Designing a nanobody against a TonB C-terminal domain-containing protein

The target is a TonB C-terminal domain-containing protein from the Bacteroidota/Chlorobiota group.

Target sequence, possibly one domain of the protein: MNKMKYLLVIISLLFTVQLSAQQKVLLDQVEDIERMAAQEFKVAMSEPEGSLYLFGQENNIEGIYTFKISIGEKNKVTSVFVIERKGGDIPMQNKVKDAIKDFKFDSFKVPKGKHYNIKYSFQF

Starting nanobody (VHH) sequence: QVKLQESGGGLVQPGESLTLSCAVSVRLDNLLILGWYRQAPGKQREMVASIYVNGITFYLDSVKGRFTVSRDNTKNTVKLQMNSLKPEDTAIYYCNARGYPGRSREDYWGQGTQVTVSS

The target's site includes a loop (V25, L26, L27, D28, Q29), helical residues (E31, D32, R35, M36, Q39, E40) and S107 from another loop. Numbering runs sequentially along each chain and follows no antibody scheme. All complexes here are models, and all binding outcomes are predicted from them rather than measured. Each mutant is made from and compared with the parent, the best design so far.

What happens with Y52H in the binder's CDR2 and R105L in its CDR3?

Result: Predicted binding is far weaker. The parent's Y52 rests against target L27, D32 and M36 and hydrogen-bonds to D32 and R35, while its R105 has no stable contact. The mutant cannot be placed reliably, so its contacts are unknown. Histidine may be too short to keep those bonds.

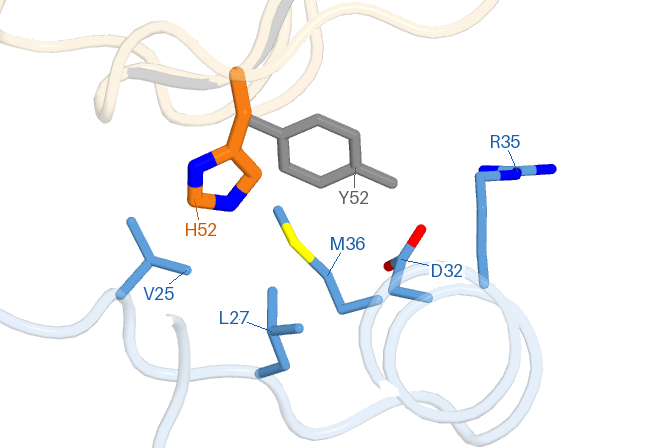
Y52H is overlaid on the parent's pose, with the old side chain gray, the new one orange and target V25, L27, D32, R35 and M36 blue. Each close-up shows one of several predicted models, with close polar atoms joined by dashes; the text follows the consensus of the predictions, so the two can differ.

How do F58Y in CDR2 and P101N in CDR3 fare together?

Result: The mutant scores far below the parent. Binder F58 originally lies against target R35, M36 and Q39, and binder P101 against target L26 and D28. Added polarity may spoil either fit, but no dependable model of the mutant emerges to show which.

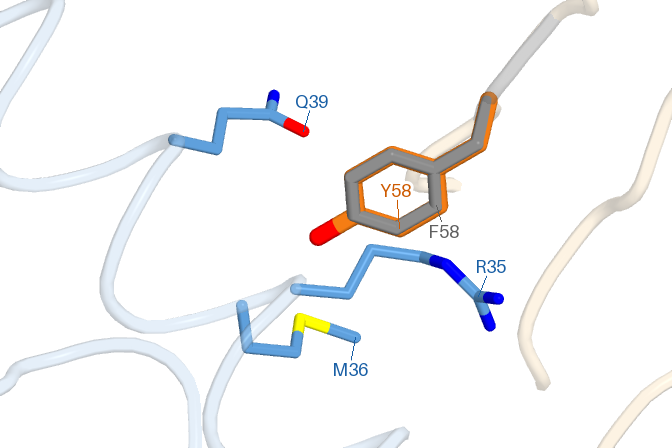
F58Y is overlaid on the parent's pose beside target R35, M36 and Q39.

What does Y52T do alongside R105D?

Result: The calculation strongly disfavors the pair and finds no convincing binding arrangement. Threonine probably cannot span the target surface that tyrosine covers, and aspartate adds negative charge to a binder facing an acidic site.

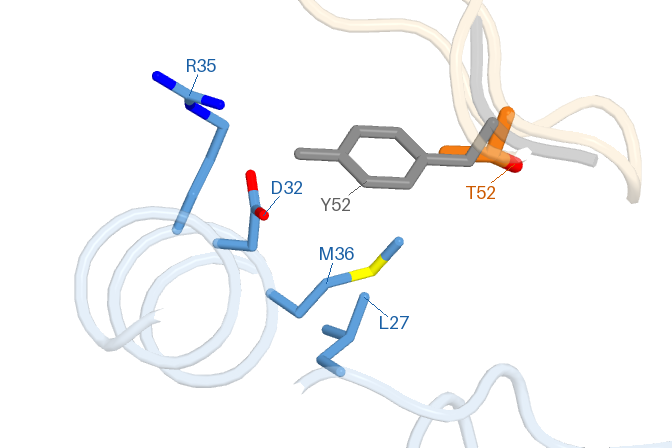
Y52T appears on the parent's pose with target L27, D32, R35 and M36.

What about I56A in CDR2 with R98Y in CDR3?

Result: This is a far poorer predicted binder, with an uncertain placement. In the parent, I56 touches target M36, while R98 hydrogen-bonds to target Q29 and forms a salt bridge with D32. Alanine offers less surface and tyrosine no positive charge, so either loss could matter.

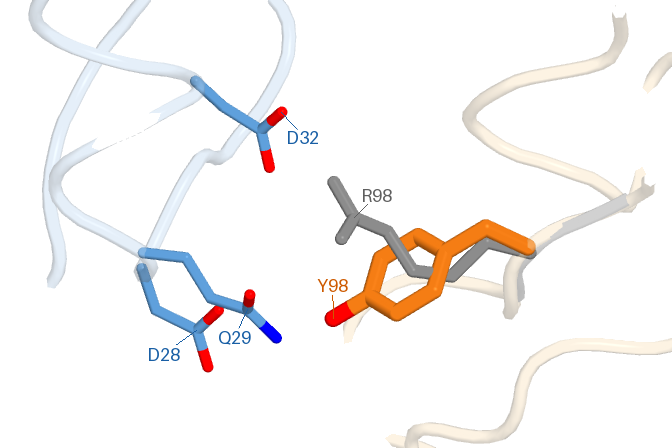
R98Y is superimposed on the parent's pose near target D28, Q29 and D32.

How does L32Y in CDR1 combine with I56V?

Result: The mutant is expected to be a much weaker binder. The parent's L32 nestles against target V25 and L27. Tyrosine might crowd that patch, and valine might fall short of target M36, although the mutant's model is too uncertain to tell.

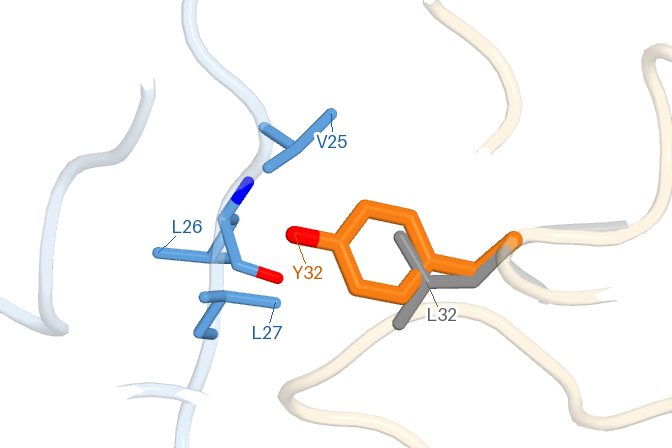
L32Y is laid onto the parent's pose beside target V25, L26 and L27.

What follows from I33Q in CDR1 with R98I?

Result: Predicted binding is much weaker, and no clear pose emerges. Binder I33 only grazes target D32, whereas binder R98 pairs with its charge. Losing that salt bridge is a plausible cause, though neither replacement is tested alone.

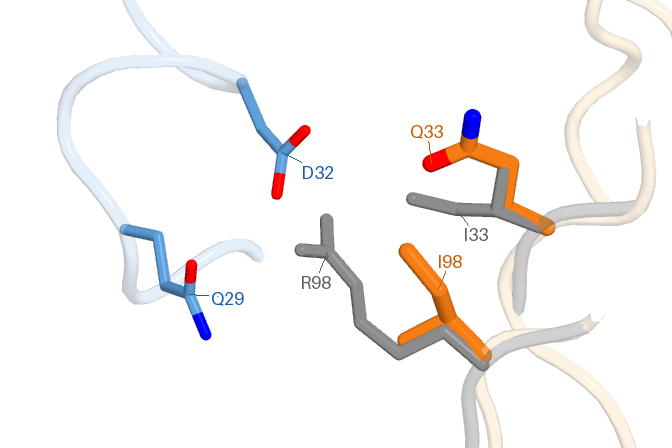
R98I and I33Q appear on the parent's pose with target Q29 and D32.

What does Y52N do on its own?

Result: It scores far below the parent. This single replacement is enough to lose a reliable pose. Asparagine can form hydrogen bonds, so the target probably calls for tyrosine's reach and ring as well.

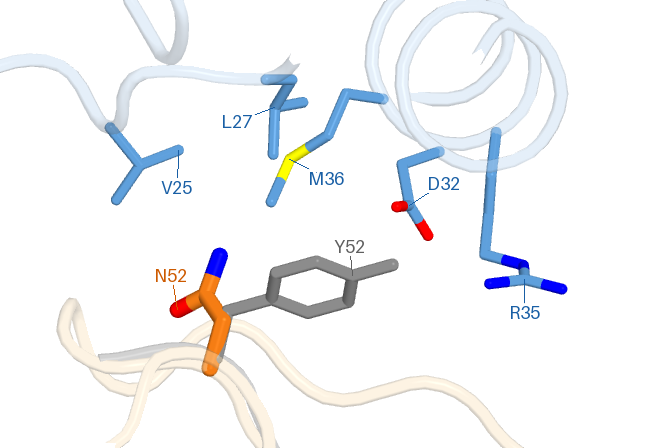
Y52N is overlaid on the parent's pose among target V25, L27, D32, R35 and M36.

How does Y52W fare with R98S?

Result: The pair is heavily disfavored by the calculation, and its placement is unresolved. Tryptophan is aromatic but lacks the hydroxyl, and serine lacks the charge, so both original polar links to target D32 may be lost. The starting design remains the parent.

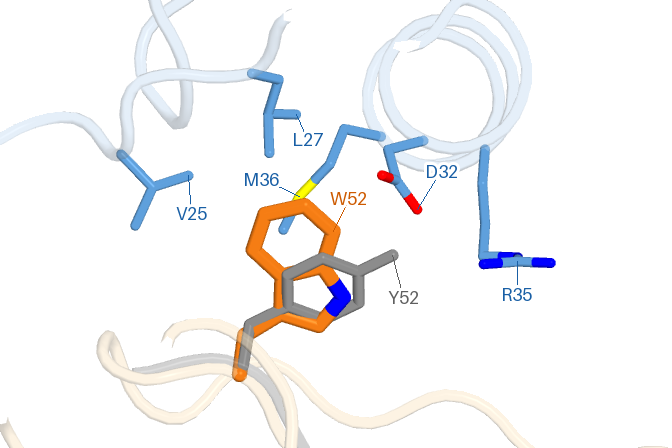
Y52W appears on the parent's pose with target V25, L27, D32, R35 and M36.

What happens with I33V in CDR1 and Y100F in CDR3?

Result: The mutant scores above the parent, and both replacements carry forward. Binder position 33 loses its faint touch on target D32, and position 100 has no stable contact before or after. Binder P101 gains contact with target L27, which hints at a loop adjustment, but direct contacts at the replaced positions do not explain the gain.

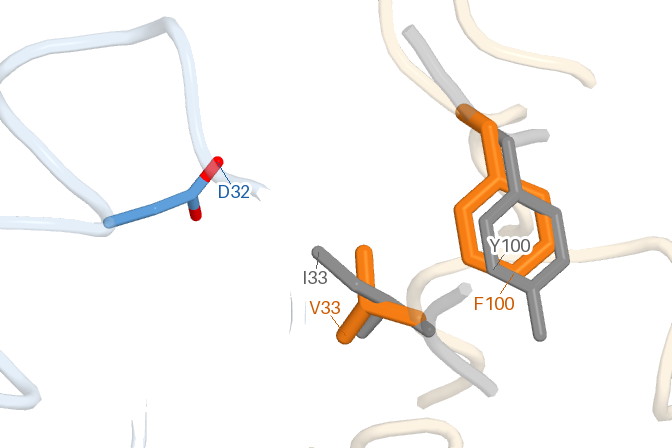
I33V and Y100F are shown with target D32.

What is the effect of P101V in CDR3?

Result: Predicted binding is weaker. Proline lies along target L26, L27 and D28, while valine keeps only D28. Binder R98 also ends up near the like charge of target R35. Proline's rigid ring may help hold CDR3 in a suitable shape.

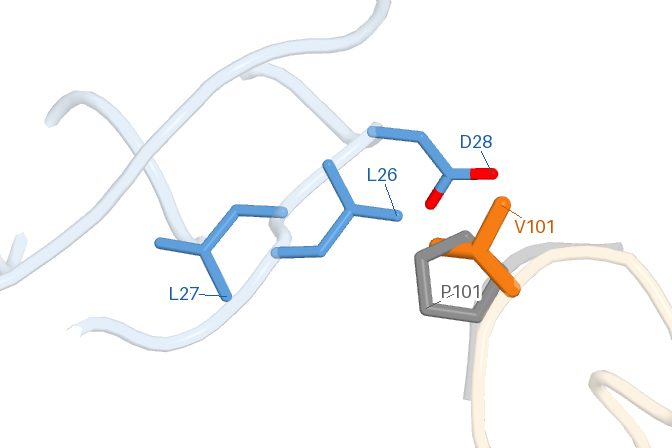
P101V is shown beside target L26, L27 and D28.

How does I56W in CDR2 fare?

Result: It is a better predicted binder and becomes the parent. Isoleucine reaches only target M36, whereas tryptophan covers M36, Q39, E40 and S107. Binder Y52 also gains packing against target R35. The broader coverage appears to outweigh a lost hydrogen bond from binder N54 to the backbone of target S107.

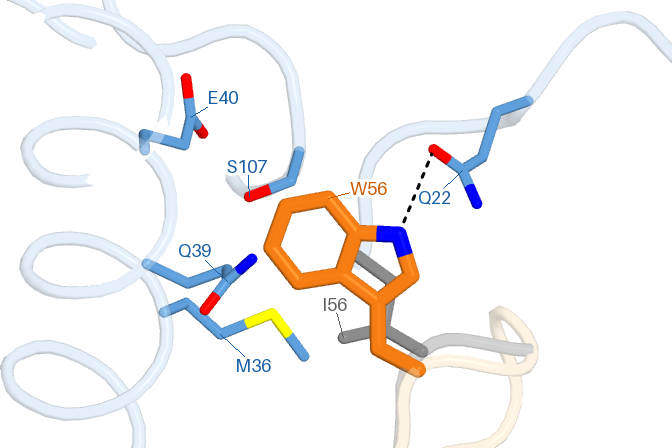
I56W is shown among target Q22, M36, Q39, E40 and S107.

What do L32M and P101H do together?

Result: The mutant scores below the parent. The parent's L32 now touches only target L27, and methionine adds V25. Histidine, however, gives up proline's contacts with target L26, L27 and D28. That loss is the likelier cause, in line with P101V.

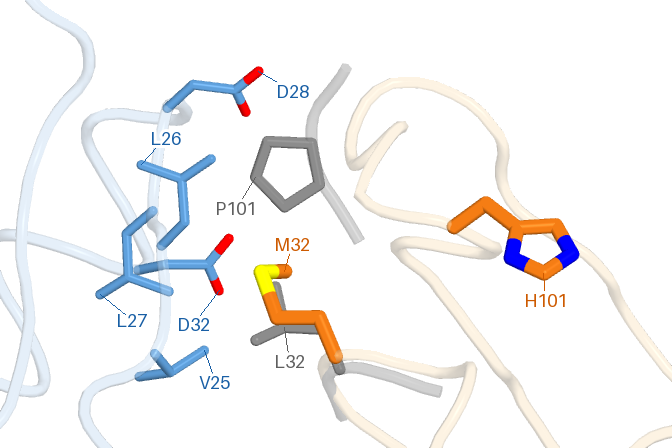
L32M and P101H are shown with target V25 through D28 and D32.

What about L32I with R105S?

Result: Predicted binding is stronger, and this mutant becomes the parent. Binder position 32 trades target L27 for V25. Where arginine had no lasting contact, S105 hydrogen-bonds to target D28 and Q29, with a backbone hydrogen bond to D28 as well. Small, polar serine may let CDR3 settle closer, though the two replacements share the credit.

Elsewhere, binder R98 gains packing against target Q29 and a salt bridge with E31, and binder F100 picks up target L26. Binder P101 leaves target L26 and D28, and a potentially repulsive approach between binder K64 and target K42 disappears.

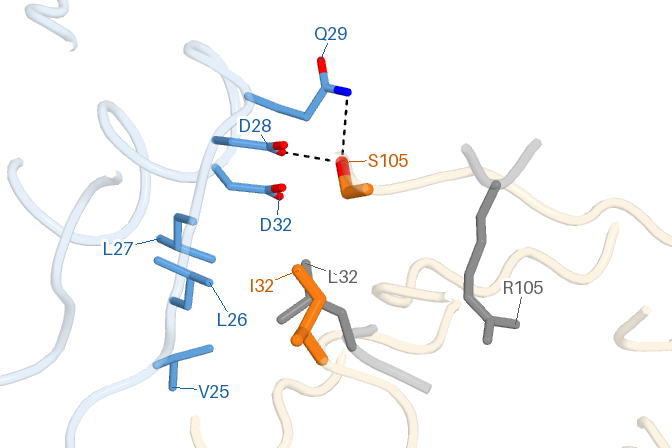
L32I and R105S are shown with target V25 through Q29 and D32.

How do N54Q in CDR2 and F100Y in CDR3 fare?

Result: The calculation disfavors them. Glutamine exchanges asparagine's packing against target V25 for a hydrogen bond to the backbone of S107. Tyrosine keeps the contacts with target L26 and D28 and hydrogen-bonds to their backbone, while binder R98 gains a hydrogen bond to target Q29. These contacts do not readily explain the decline, but the new bonds may not repay the cost of stripping water from polar groups.

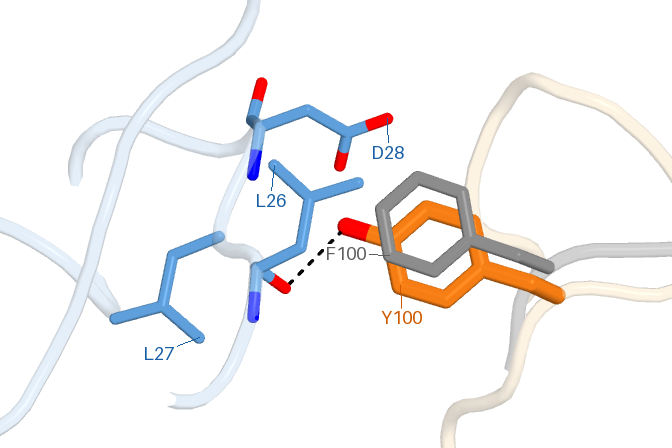
F100Y is shown beside target L26, L27 and D28.

What does R98K do in CDR3?

Result: The mutant is expected to be a far weaker binder. Lysine keeps the salt bridges with target E31 and D32 but loses contact with Q29. Binder P101 takes over target L26 and D28 from binder F100, and binder S105 loses its backbone hydrogen bond to target D28. Charge alone seems insufficient, and arginine's broad, flat tip may help organize the loop.

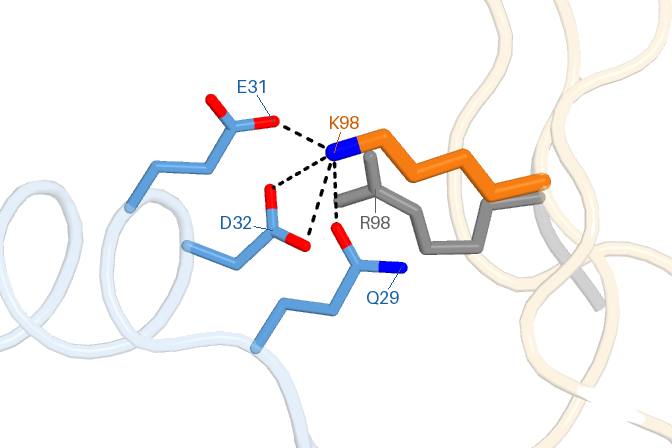
R98K is shown with target Q29, E31 and D32.

The best design carries L32I, I33V, I56W, Y100F and R105S. It is a far better predicted binder than the start, and its interface is modeled with confidence.

Final sequence: QVKLQESGGGLVQPGESLTLSCAVSVRLDNLIVLGWYRQAPGKQREMVASIYVNGWTFYLDSVKGRFTVSRDNTKNTVKLQMNSLKPEDTAIYYCNARGFPGRSSEDYWGQGTQVTVSS

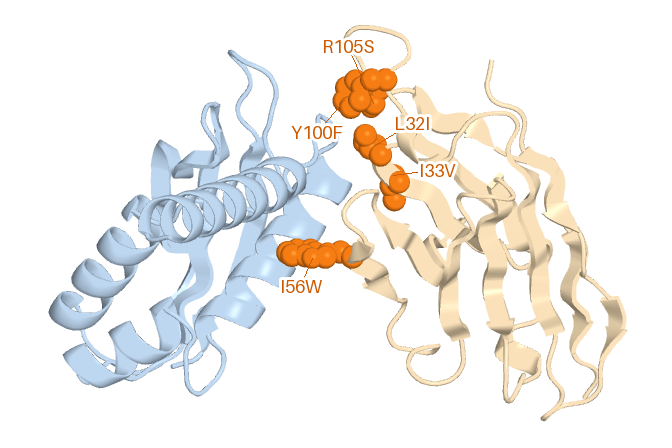
The final complex has the target in pale blue and the binder in pale orange, with side chains that differ from the start as orange spheres.

Against the target's helical surface, the predictions favor aromatic side chains in CDR2. Binder Y52 combines packing with hydrogen bonds to target D32 and R35, while binder W56 and F58 cover the area around target M36 and Q39. At binder position 98 they favor arginine, which pairs with target E31 and D32 and rests against Q29.

Along the target's loop, the favored design sets binder I32, V53 and N54 against target V25, binder F100 against target L26 and D28, and a small, polar S105 beside target D28 and Q29. I32, V33, F100 and S105 all arrive in paired replacements, so their individual worth is uncertain.

The predictions argue against replacing binder Y52, R98 or P101, although only Y52N, R98K and P101V isolate those positions. They also caution against assuming that a conserved charge or an extra hydrogen bond makes up for lost packing.